# Design review: a minibinder against an Omphalotaceae NAD(P)-binding protein

The surface covered by the binder on this NAD(P)-binding protein from Omphalotaceae had two parts: an accessible strand with a loop at each end, and a neighbouring, largely hydrophobic patch formed by a helix and another loop. All structures and outcomes described here were predicted, and none was measured experimentally.

Target sequence: MSSLKPVLVVAGIGAGGGTGGATAIRAALYNAGHGVWKPFLDITPEDVKIITETNIEGSFAFAHEVLSDFKQNEIDTTNGKRGILIFTGATASIRGNTTTSAFAAGKFALRALSQSLAKEFGKQNIHVAHAIIDGGISTPLSRSRCNNSEWDQNEDIRLSPEAIASSYVYLASQERSAWTWELDLRPAHEKW

Starting binder, 63 residues: MVYKQRELNGDRYEVAIERDGDRVTLRIIEITPDGEYEYIILTEDGDEHLAIVFALARELLKR

Modelled complex:
């Protein structure tokens, strides 16, 4: 099984001396998470392997590279950060349910990682946050594929990607004295 | 696939996308007088995953 490591390394080479190739990574988002929804006895070893590779091995490798780079940055005087690392979670990050045992195991692990990193790296002015996406998301595919526009149009019962993006930008801009390390995004009428 | 795209609004951004199977890495490089700053997003190419990432990229590129 191939590695989940980022495969593109771009070295920014500027003018020598004062501006040489320093590209500073300031924000990173881990937005991967393999979904498995099966009765427990139907879950295969391959399902578990993919969950492990995505939510554990991949997230650790990603965070290791990103946090190593963040430590090299000067603190941004406008927000007090050397950088921000955001993990995208789900309802399965905080609640197990029927059919979600594999998915939830991976999402709980990702959440656990985010908590440990937030505690360890906060004192170095690195912001680590976890975002629970707690509802269904309207997408271009869902809007284009079906005539069931009632669900897709009702912003009270589904998340818009734009609203989620606004919350991520908000996290990145938070000043040092009141960092959010976990938020839960849910449509107003979500039943939970 | 890897490609680069530069927006012509004062040459502020370069965007690179790389795919490895169903994993996509999006790198947005902001170019300023003080240096180059990178935003890195690793995502799966699922419909909901990409919708979030593209919305985020659009919001960042407006700045």
């Amino acid at each position: 099984m191939s590695s989940l490591k980022p495969v593109l390394v771009v070295a920014g080479i500027g003018a020598g001396g004062g501006t040489g190739g320093a590209t500073a990574i300031r924000a990173a988002l881990y937005n991967a998470g393999h979904g498995v929804w099966k009765p427990f006895l139907d879950i295969t070893p391959e399902d578990v392997k993919i969950i492990t590779e995505t939510n554990i091995e991949g997230s650790f490798a990603f965070a290791h590279e990103v946090l190593s780079d963040f430590k090299q940055n000067e603190i941004d005087t406008t927000n007090g950060k050397r950088g921000i690392l955001i993990f995208t979670g789900a309802t399965a990050s905080i609640r197990g349910n029927t059919t979600t045992s594999a998915f939830a195991a991976g999402k709980f692990a990702l959440r656990a990682l985010s908590q440990s990193l937030a505690k360890e790296f906060g004192k170095q002015n690195i912001h680590v946050a976890h975002a629970i996406i707690d509802g269904g998301i309207s997408t271009p595919l869902s809007r284009s594929r079906c005539n069931n526009s009632e669900w897709d149009q009702n912003e009270d019962i589904r998340l818009s990607p734009e609203a989620i993006a606004s919350s991520y930008v908000y996290l990145a801009s938070q000043e040092r004295s009141a960092w959010t390390w976990e938020l839960d995004l849910r449509p107003a009428h979500e039943k939970w | 696939m890897v490609y680069k795209q530069r927006e012509l609004n004062g040459d502020r951004y370069e965007v690179a996308i790389e795919r490895d199977g169903d994993r996509v890495t999006l790198r947005i490089i902001e170019i300023t007088p003080d240096g180059e700053y990178e935003y890195i997003i690793l995502t799966e190419d699922g419909d909901e995953h990409l919708a979030i990432v593209f919305a985020l990229a659009r919001e960042l590129l407006k700045r």

The binder's fifth strand, Glu36 to Glu44, ran along target Thr23 to His34, held by a ladder of backbone hydrogen bonds. Its helix lay across target Ile137, Thr139 and the helical face from Pro161 to Val169. Each round mutated the binder, beginning from the working design, the best one up to that point.

## Round 1: Glu38 to Val

Changing Glu38 to Val left predicted affinity about the same, and the starting design stayed. Valine kept the backbone hydrogen bonds to target Ala24 and Arg26 and packed against target Ala24 as well as Ile25. It generally suits strands, but the pose shifted and binder Glu44 lost its bond to target His34, perhaps cancelling any gain.

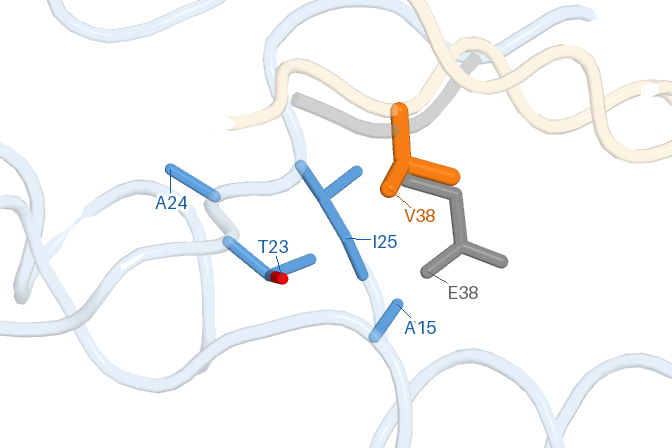
Glu38 to Val near target Thr23, Ala24 and Ile25, with the old side chain gray, the new one orange and target residues blue. These views use one predicted model apiece and draw its polar contacts as dashes; some don't hold up in repeat predictions, and the text doesn't count them.

## Round 2: Glu48 to Phe

Glu48 to Phe was predicted to impair binding and was dropped. In the binder's helix, glutamate had hydrogen-bonded to the backbone of target Ile137, whereas phenylalanine could only rest against that residue. The binder shifted, and its Thr43 and Glu44 also lost bonds to the target backbone. The ring apparently could not make up for these polar contacts.

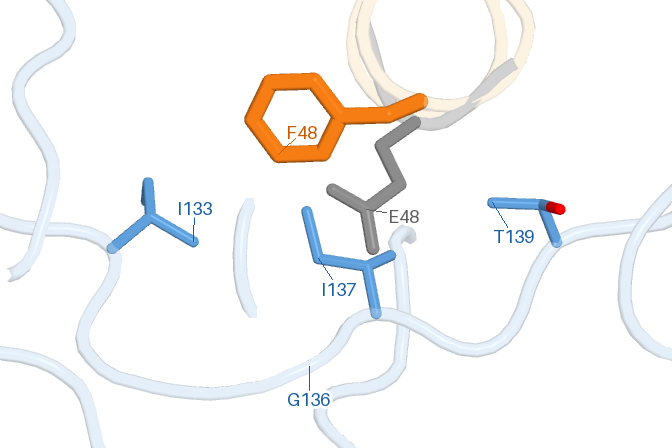
Glu48 to Phe beside target Ile133, Ile137 and Thr139.

## Round 3: Arg23 to Leu

With Arg23 changed to Leu, predicted affinity was higher, and the mutation entered the working design. This fourth-strand position gave up packing and a hydrogen bond with target Thr54 for a glancing contact with target Ala32. The contacts did not explain the gain.

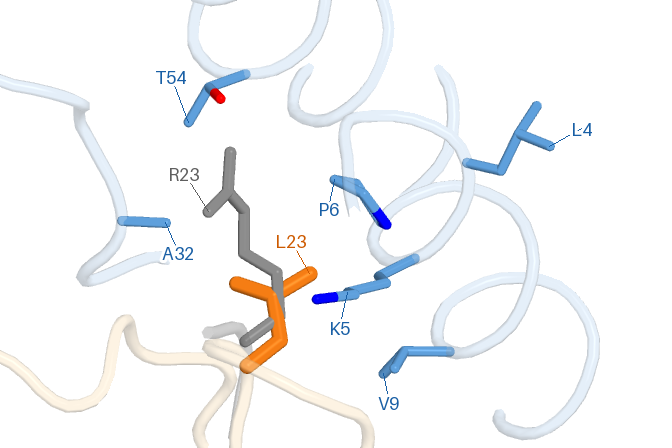
Arg23 to Leu with target Pro6, Val9, Ala32 and Thr54.

## Round 4: Tyr37 to Phe

Tyr37 to Phe was predicted to be harmless but offered no advantage, so it was not kept. Either ring on the fifth strand lay against target Arg26, suggesting that the hydroxyl was dispensable. Binder Arg27 also picked up a contact with target Ile13, without evident benefit.

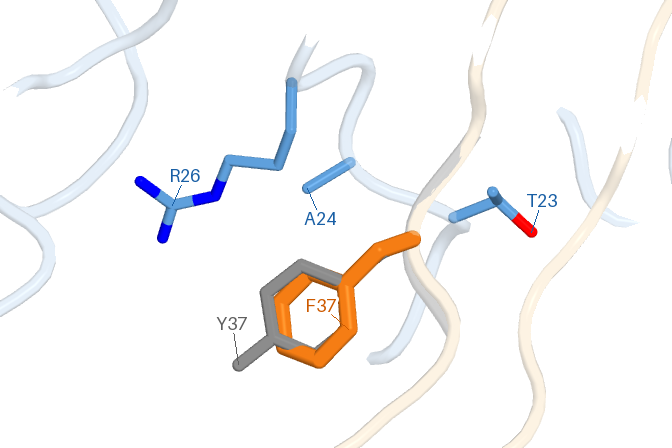
Tyr37 to Phe next to target Thr23, Ala24 and Arg26.

## Round 5: Gly35 to Asn, Glu38 to Arg, Glu44 to Arg

Together, Gly35 to Asn, Glu38 to Arg and Glu44 to Arg ranked worse and were discarded. Binder Asn35, like the glycine, made no consistent contact. Arg38 added packing with target Ile13 and Thr23, while Arg44 retained only a bond to target Gly33. As the pose shifted, binder Leu42 gained a backbone bond and Glu36 lost one. Two charge reversals on the pairing strand may have unsettled it, though neither was tested alone.

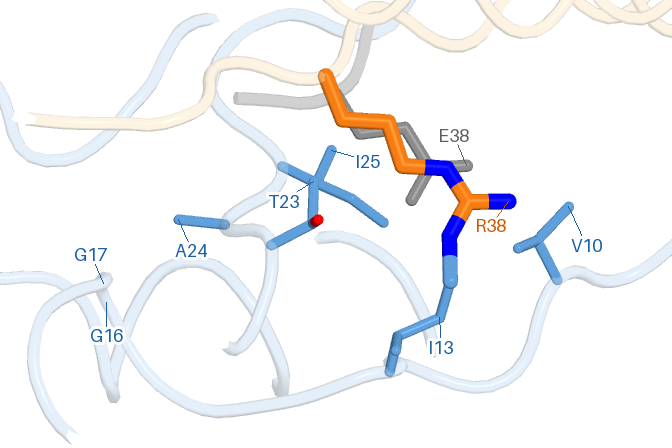
Glu38 to Arg among target Ile13, Thr23, Ala24 and Ile25.

## Round 6: Tyr37 to Phe, His49 to Asp, Glu59 to Lys

The predicted effect of Tyr37 to Phe, His49 to Asp and Glu59 to Lys was positive, and all three were carried forward. Phe37 stayed against target Arg26. In the helix, Asp49 only grazed target Asn31, to which His49 had made a backbone hydrogen bond.

Where Glu59 had touched only target Val169, Lys59 also lay along target Glu162, Ala165 and Ser166, hydrogen-bonding to the serine. A long, positively charged side chain plausibly suited this partly nonpolar surface beside an acid, but its contribution was not isolated.

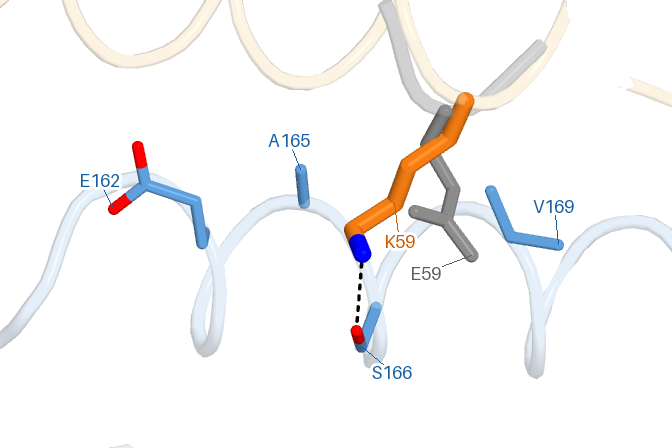
Glu59 to Lys with target Glu162, Ala165, Ser166 and Val169.

## Round 7: Tyr39 to Arg, Asp49 to Thr, Val53 to Ala

Predicted affinity was far lower after Tyr39 to Arg, Asp49 to Thr and Val53 to Ala, and the working design stood. Previously, Tyr39 in the pairing strand had covered target Ala27, while Val53 and, faintly, Asp49 had met target Asn31. The variant could not be placed reliably on the target, so its contacts and the cause of the loss remained unknown.

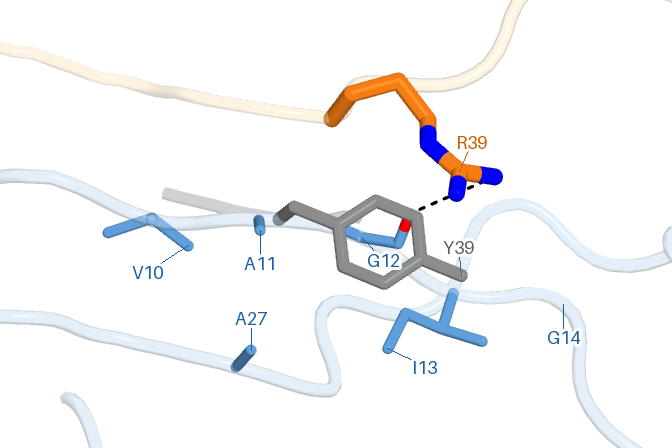
Tyr39 to Arg with target Val10, Ile13 and Ala27.

## Round 8: Ile29 to Leu, Glu38 to Asp, Glu44 to Lys

The combination of Ile29 to Leu, Glu38 to Asp and Glu44 to Lys ranked far worse and was rejected. Leu29, on the fourth strand, made fuller contact with target Thr23, and Lys44 kept the packing against target Ala32 and Gly33. Asp38 exchanged target Ile13 for Thr23 and lost the backbone bond to target Ala24. Aspartate is a poor strand former and may have frayed the pairing, although the other mutations could have contributed.

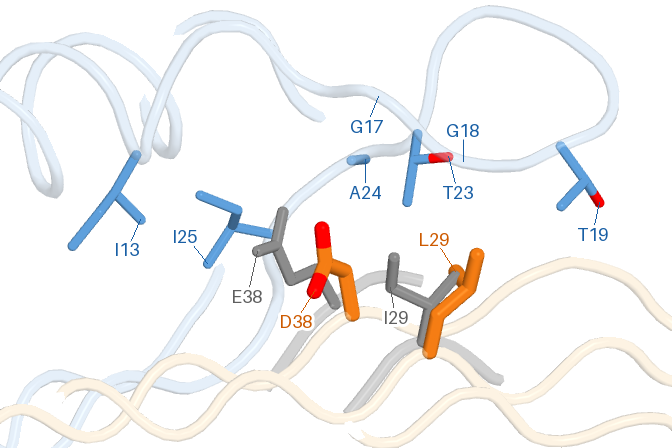
Glu38 to Asp and Ile29 to Leu near target Ile13, Thr23, Ala24 and Ile25.

## Round 9: Glu18 to Leu

Glu18 to Leu had an essentially neutral predicted effect and was not adopted. On the third strand, glutamate had touched target Val9, whereas leucine found no lasting partner. Binder Ala51 also lost contact with target Thr139. Neither contact seemed to matter much.

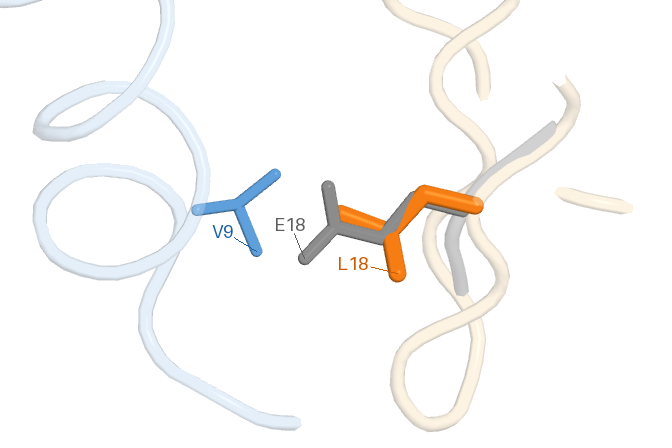
Glu18 to Leu alongside target Val9.

## Round 10: Thr43 to Tyr

Thr43 to Tyr was predicted to be very harmful, so threonine stayed. From the pairing strand, it had both packed against target Asn31 and hydrogen-bonded to it. Tyrosine kept only the packing, the pose moved, and binder Glu48 lost contact with target Thr139. The site probably needed a hydroxyl close to the backbone, and tyrosine holds its own at the far end of a bulky ring.

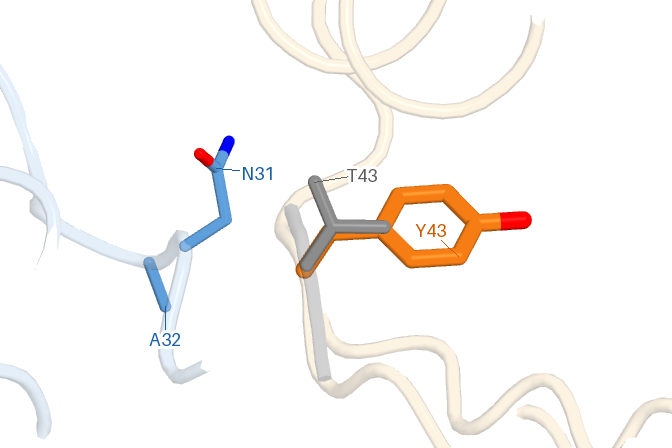
Thr43 to Tyr beside target Asn31 and Ala32.

## Round 11: Glu44 to Ser

Glu44 to Ser was predicted to improve binding and joined the working design. At the end of the pairing strand, glutamate had leaned on target Ala32 and Gly33. Serine instead hydrogen-bonded to the backbone of that glycine, and binder Leu42 gained a backbone bond to target Ala32. A small polar residue may have let the strand settle closer to the target loop.

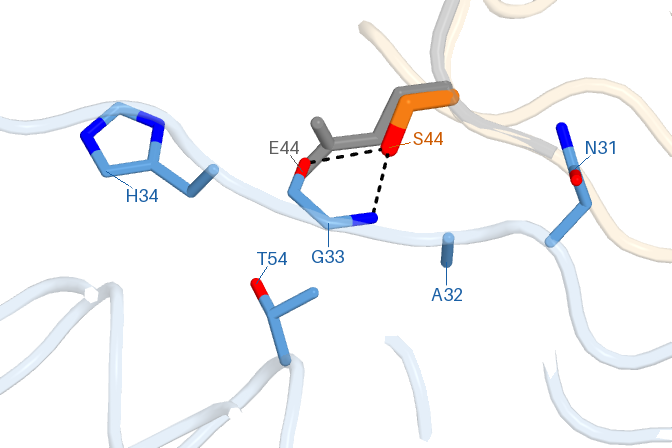
Glu44 to Ser near target Asn31, Ala32, Gly33 and His34.

## Round 12: Glu36 to Asp, Glu38 to His, Arg58 to Lys

Glu36 to Asp, Glu38 to His and Arg58 to Lys had a negative predicted effect, and none was kept. Asp36 lost the bonds to target Thr23 and Ala24 and merely brushed target Ala22. His38 paired with target Arg26 and Ala27 in place of Ala24 and Arg26. In the helix, Lys58 lost arginine's salt bridge to target Glu162. Two of these mutations preserved charge yet shed contacts, suggesting that reach mattered.

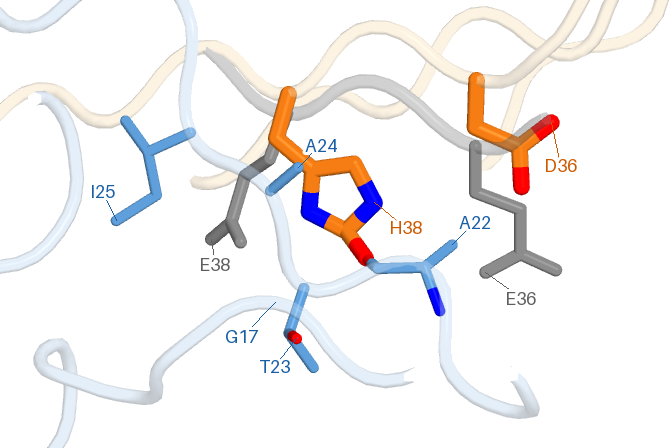
Glu38 to His and Glu36 to Asp along target Ala22 to Ile25.

## Round 13: Leu23 to Arg, Thr43 to Ile, Ser44 to Glu

With Leu23 to Arg, Thr43 to Ile and Ser44 to Glu, the design ranked far worse and was set aside. The binder took a different pose. Position 23 left target Pro6 and Val9, where leucine had by then settled, for target Phe62 and a salt bridge to Glu65. Ile43 lost the bond to target Asn31 and met Leu29, while Glu44 took up the backbone partners of binder Leu42. The strand had apparently slipped by two residues, perhaps because two helpful mutations were reversed as the Thr43 hydroxyl was removed.

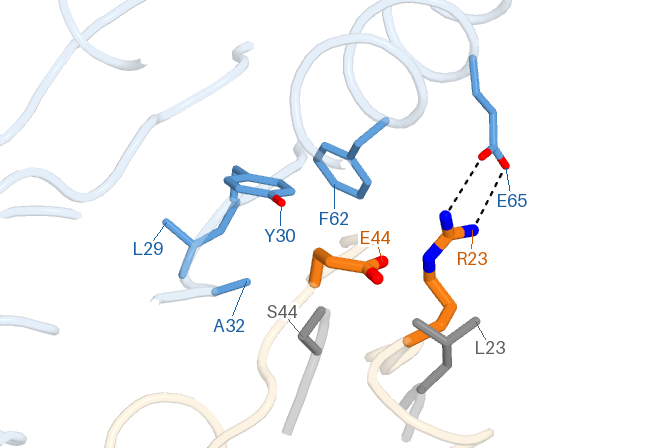
Ser44 to Glu and Leu23 to Arg with target Leu29, Tyr30, Phe62 and Glu65, the old binder overlaid on the new pose.

## Round 14: Thr25 to Val

Predicted affinity hardly moved with Thr25 to Val, and the working design was unchanged. Swapping a hydroxyl for a methyl on the fourth strand replaced a marginal contact with target Val9 by packing against target Ala11. This position seemed to accept either chemistry.

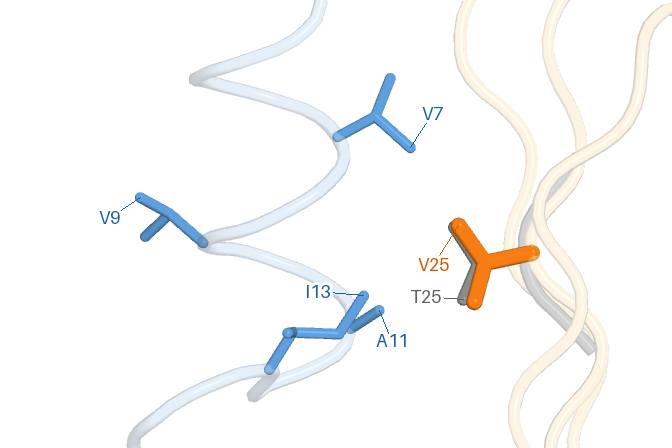
Thr25 to Val near target Val7, Val9, Ala11 and Ile13.

## Round 15: Tyr39 to Arg, Leu56 to Ile, Lys59 to Glu

Tyr39 to Arg, Leu56 to Ile and Lys59 to Glu were predicted to impair binding severely and were discarded. The replaced residues had covered target Ala27 and much of the target helix, including Ala165, Tyr168 and Val169. No trustworthy pose emerged for comparison. Arg39 was shared with round 7, which ended the same way, making it a suspect without proving it responsible.

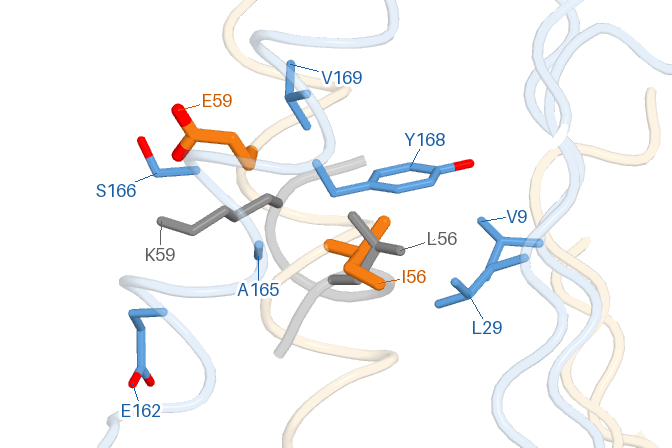
Leu56 to Ile and Lys59 to Glu with target Glu162, Ala165, Ser166, Tyr168 and Val169.

## Round 16: Gln5 to Ala, Val53 to Ala, Leu56 to Phe

As a set, Gln5 to Ala, Val53 to Ala and Leu56 to Phe were predicted to be helpful, and all were retained. Loop position 5 had no persistent target contact before or after, and Ala53 reduced the contact with target Asn31 to a light touch. Leu56 had met target Ala165 and Tyr168, whereas Phe56 spanned target Leu29, Tyr168 and Val169, linking the strand and the helix.

The smaller residue at 53 may have made room for the ring one turn away. Binder Glu30 also gained a salt bridge to target Arg26, so the benefit could have had several sources.

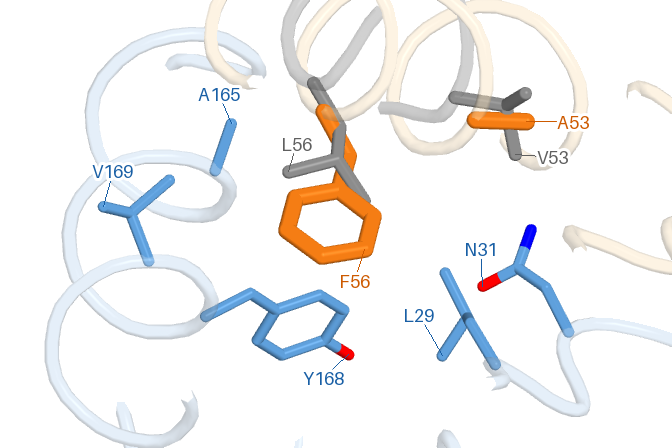
Leu56 to Phe and Val53 to Ala among target Leu29, Asn31, Tyr168 and Val169.

## Round 17: Ile41 to Met, Leu42 to Ile, Ser44 to Glu

Ile41 to Met, Leu42 to Ile and Ser44 to Glu gave lower predicted affinity and were not kept. Met41 still lay against target Leu29, and Ile42 preserved the strand pairing while adding target Val9. Glu44 bonded to the backbone of target His34 instead of Gly33. Elsewhere, binder Lys59 gained a salt bridge, Glu30 lost one, and Arg27 left target Ile13. These mixed changes gave no clear cause, although round 11 suggested that removing the serine contributed.

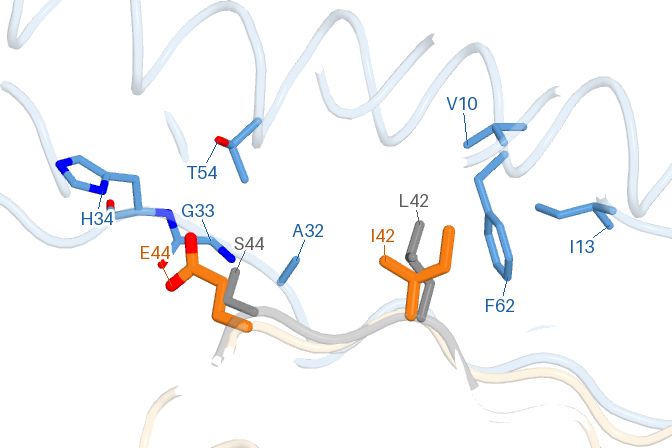
Leu42 to Ile and Ser44 to Glu near target Ala32, Gly33, His34 and Phe62.

## The resulting design and the target's preferences

The best design came from round 16 and ranked far better than the start, with a confidently predicted interface. It carried Gln5 to Ala, Arg23 to Leu, Tyr37 to Phe, Glu44 to Ser, His49 to Asp, Val53 to Ala, Leu56 to Phe and Glu59 to Lys.

Final binder: MVYKARELNGDRYEVAIERDGDLVTLRIIEITPDGEFEYIILTSDGDEDLAIAFAFARKLLKR

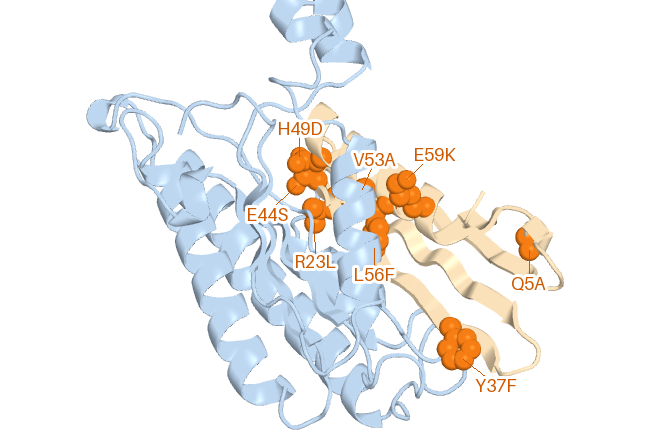
The whole final complex, with the target pale blue, the binder pale orange and side chains that differ from the start as orange spheres.

The predictions favored a binder strand, positions 36 to 44, paired in register with the target strand. Its middle was hydrophobic: Phe37 and Tyr39 lay against target Arg26, Ile41 against target Leu29, and Ile40 and Leu42 against target Phe62. Its end did best with small hydroxyl-bearing residues, Thr43 for target Asn31 and Ser44 for target Gly33. Single mutations supported both choices, as well as leucine over arginine at binder position 23 and glutamate over phenylalanine at 48.

On the binder helix, the favored design placed an aromatic ring at 56, with alanine nearby at 53, and long basic residues at 58 and 59 facing target Glu162 and Ser166. These preferences rested on combined mutations and were less certain. Binder Asp47, Ala51, Ile52 and Ala55 completed the patch but were never varied.

The predictions argued against a bulky ring at binder position 43 or 48. More tentatively, they disfavored arginine at 39, aspartate at 36 or 38, and long charged side chains at 44. Extra hydrophobicity at 18, 25 or 38 brought no predicted gain.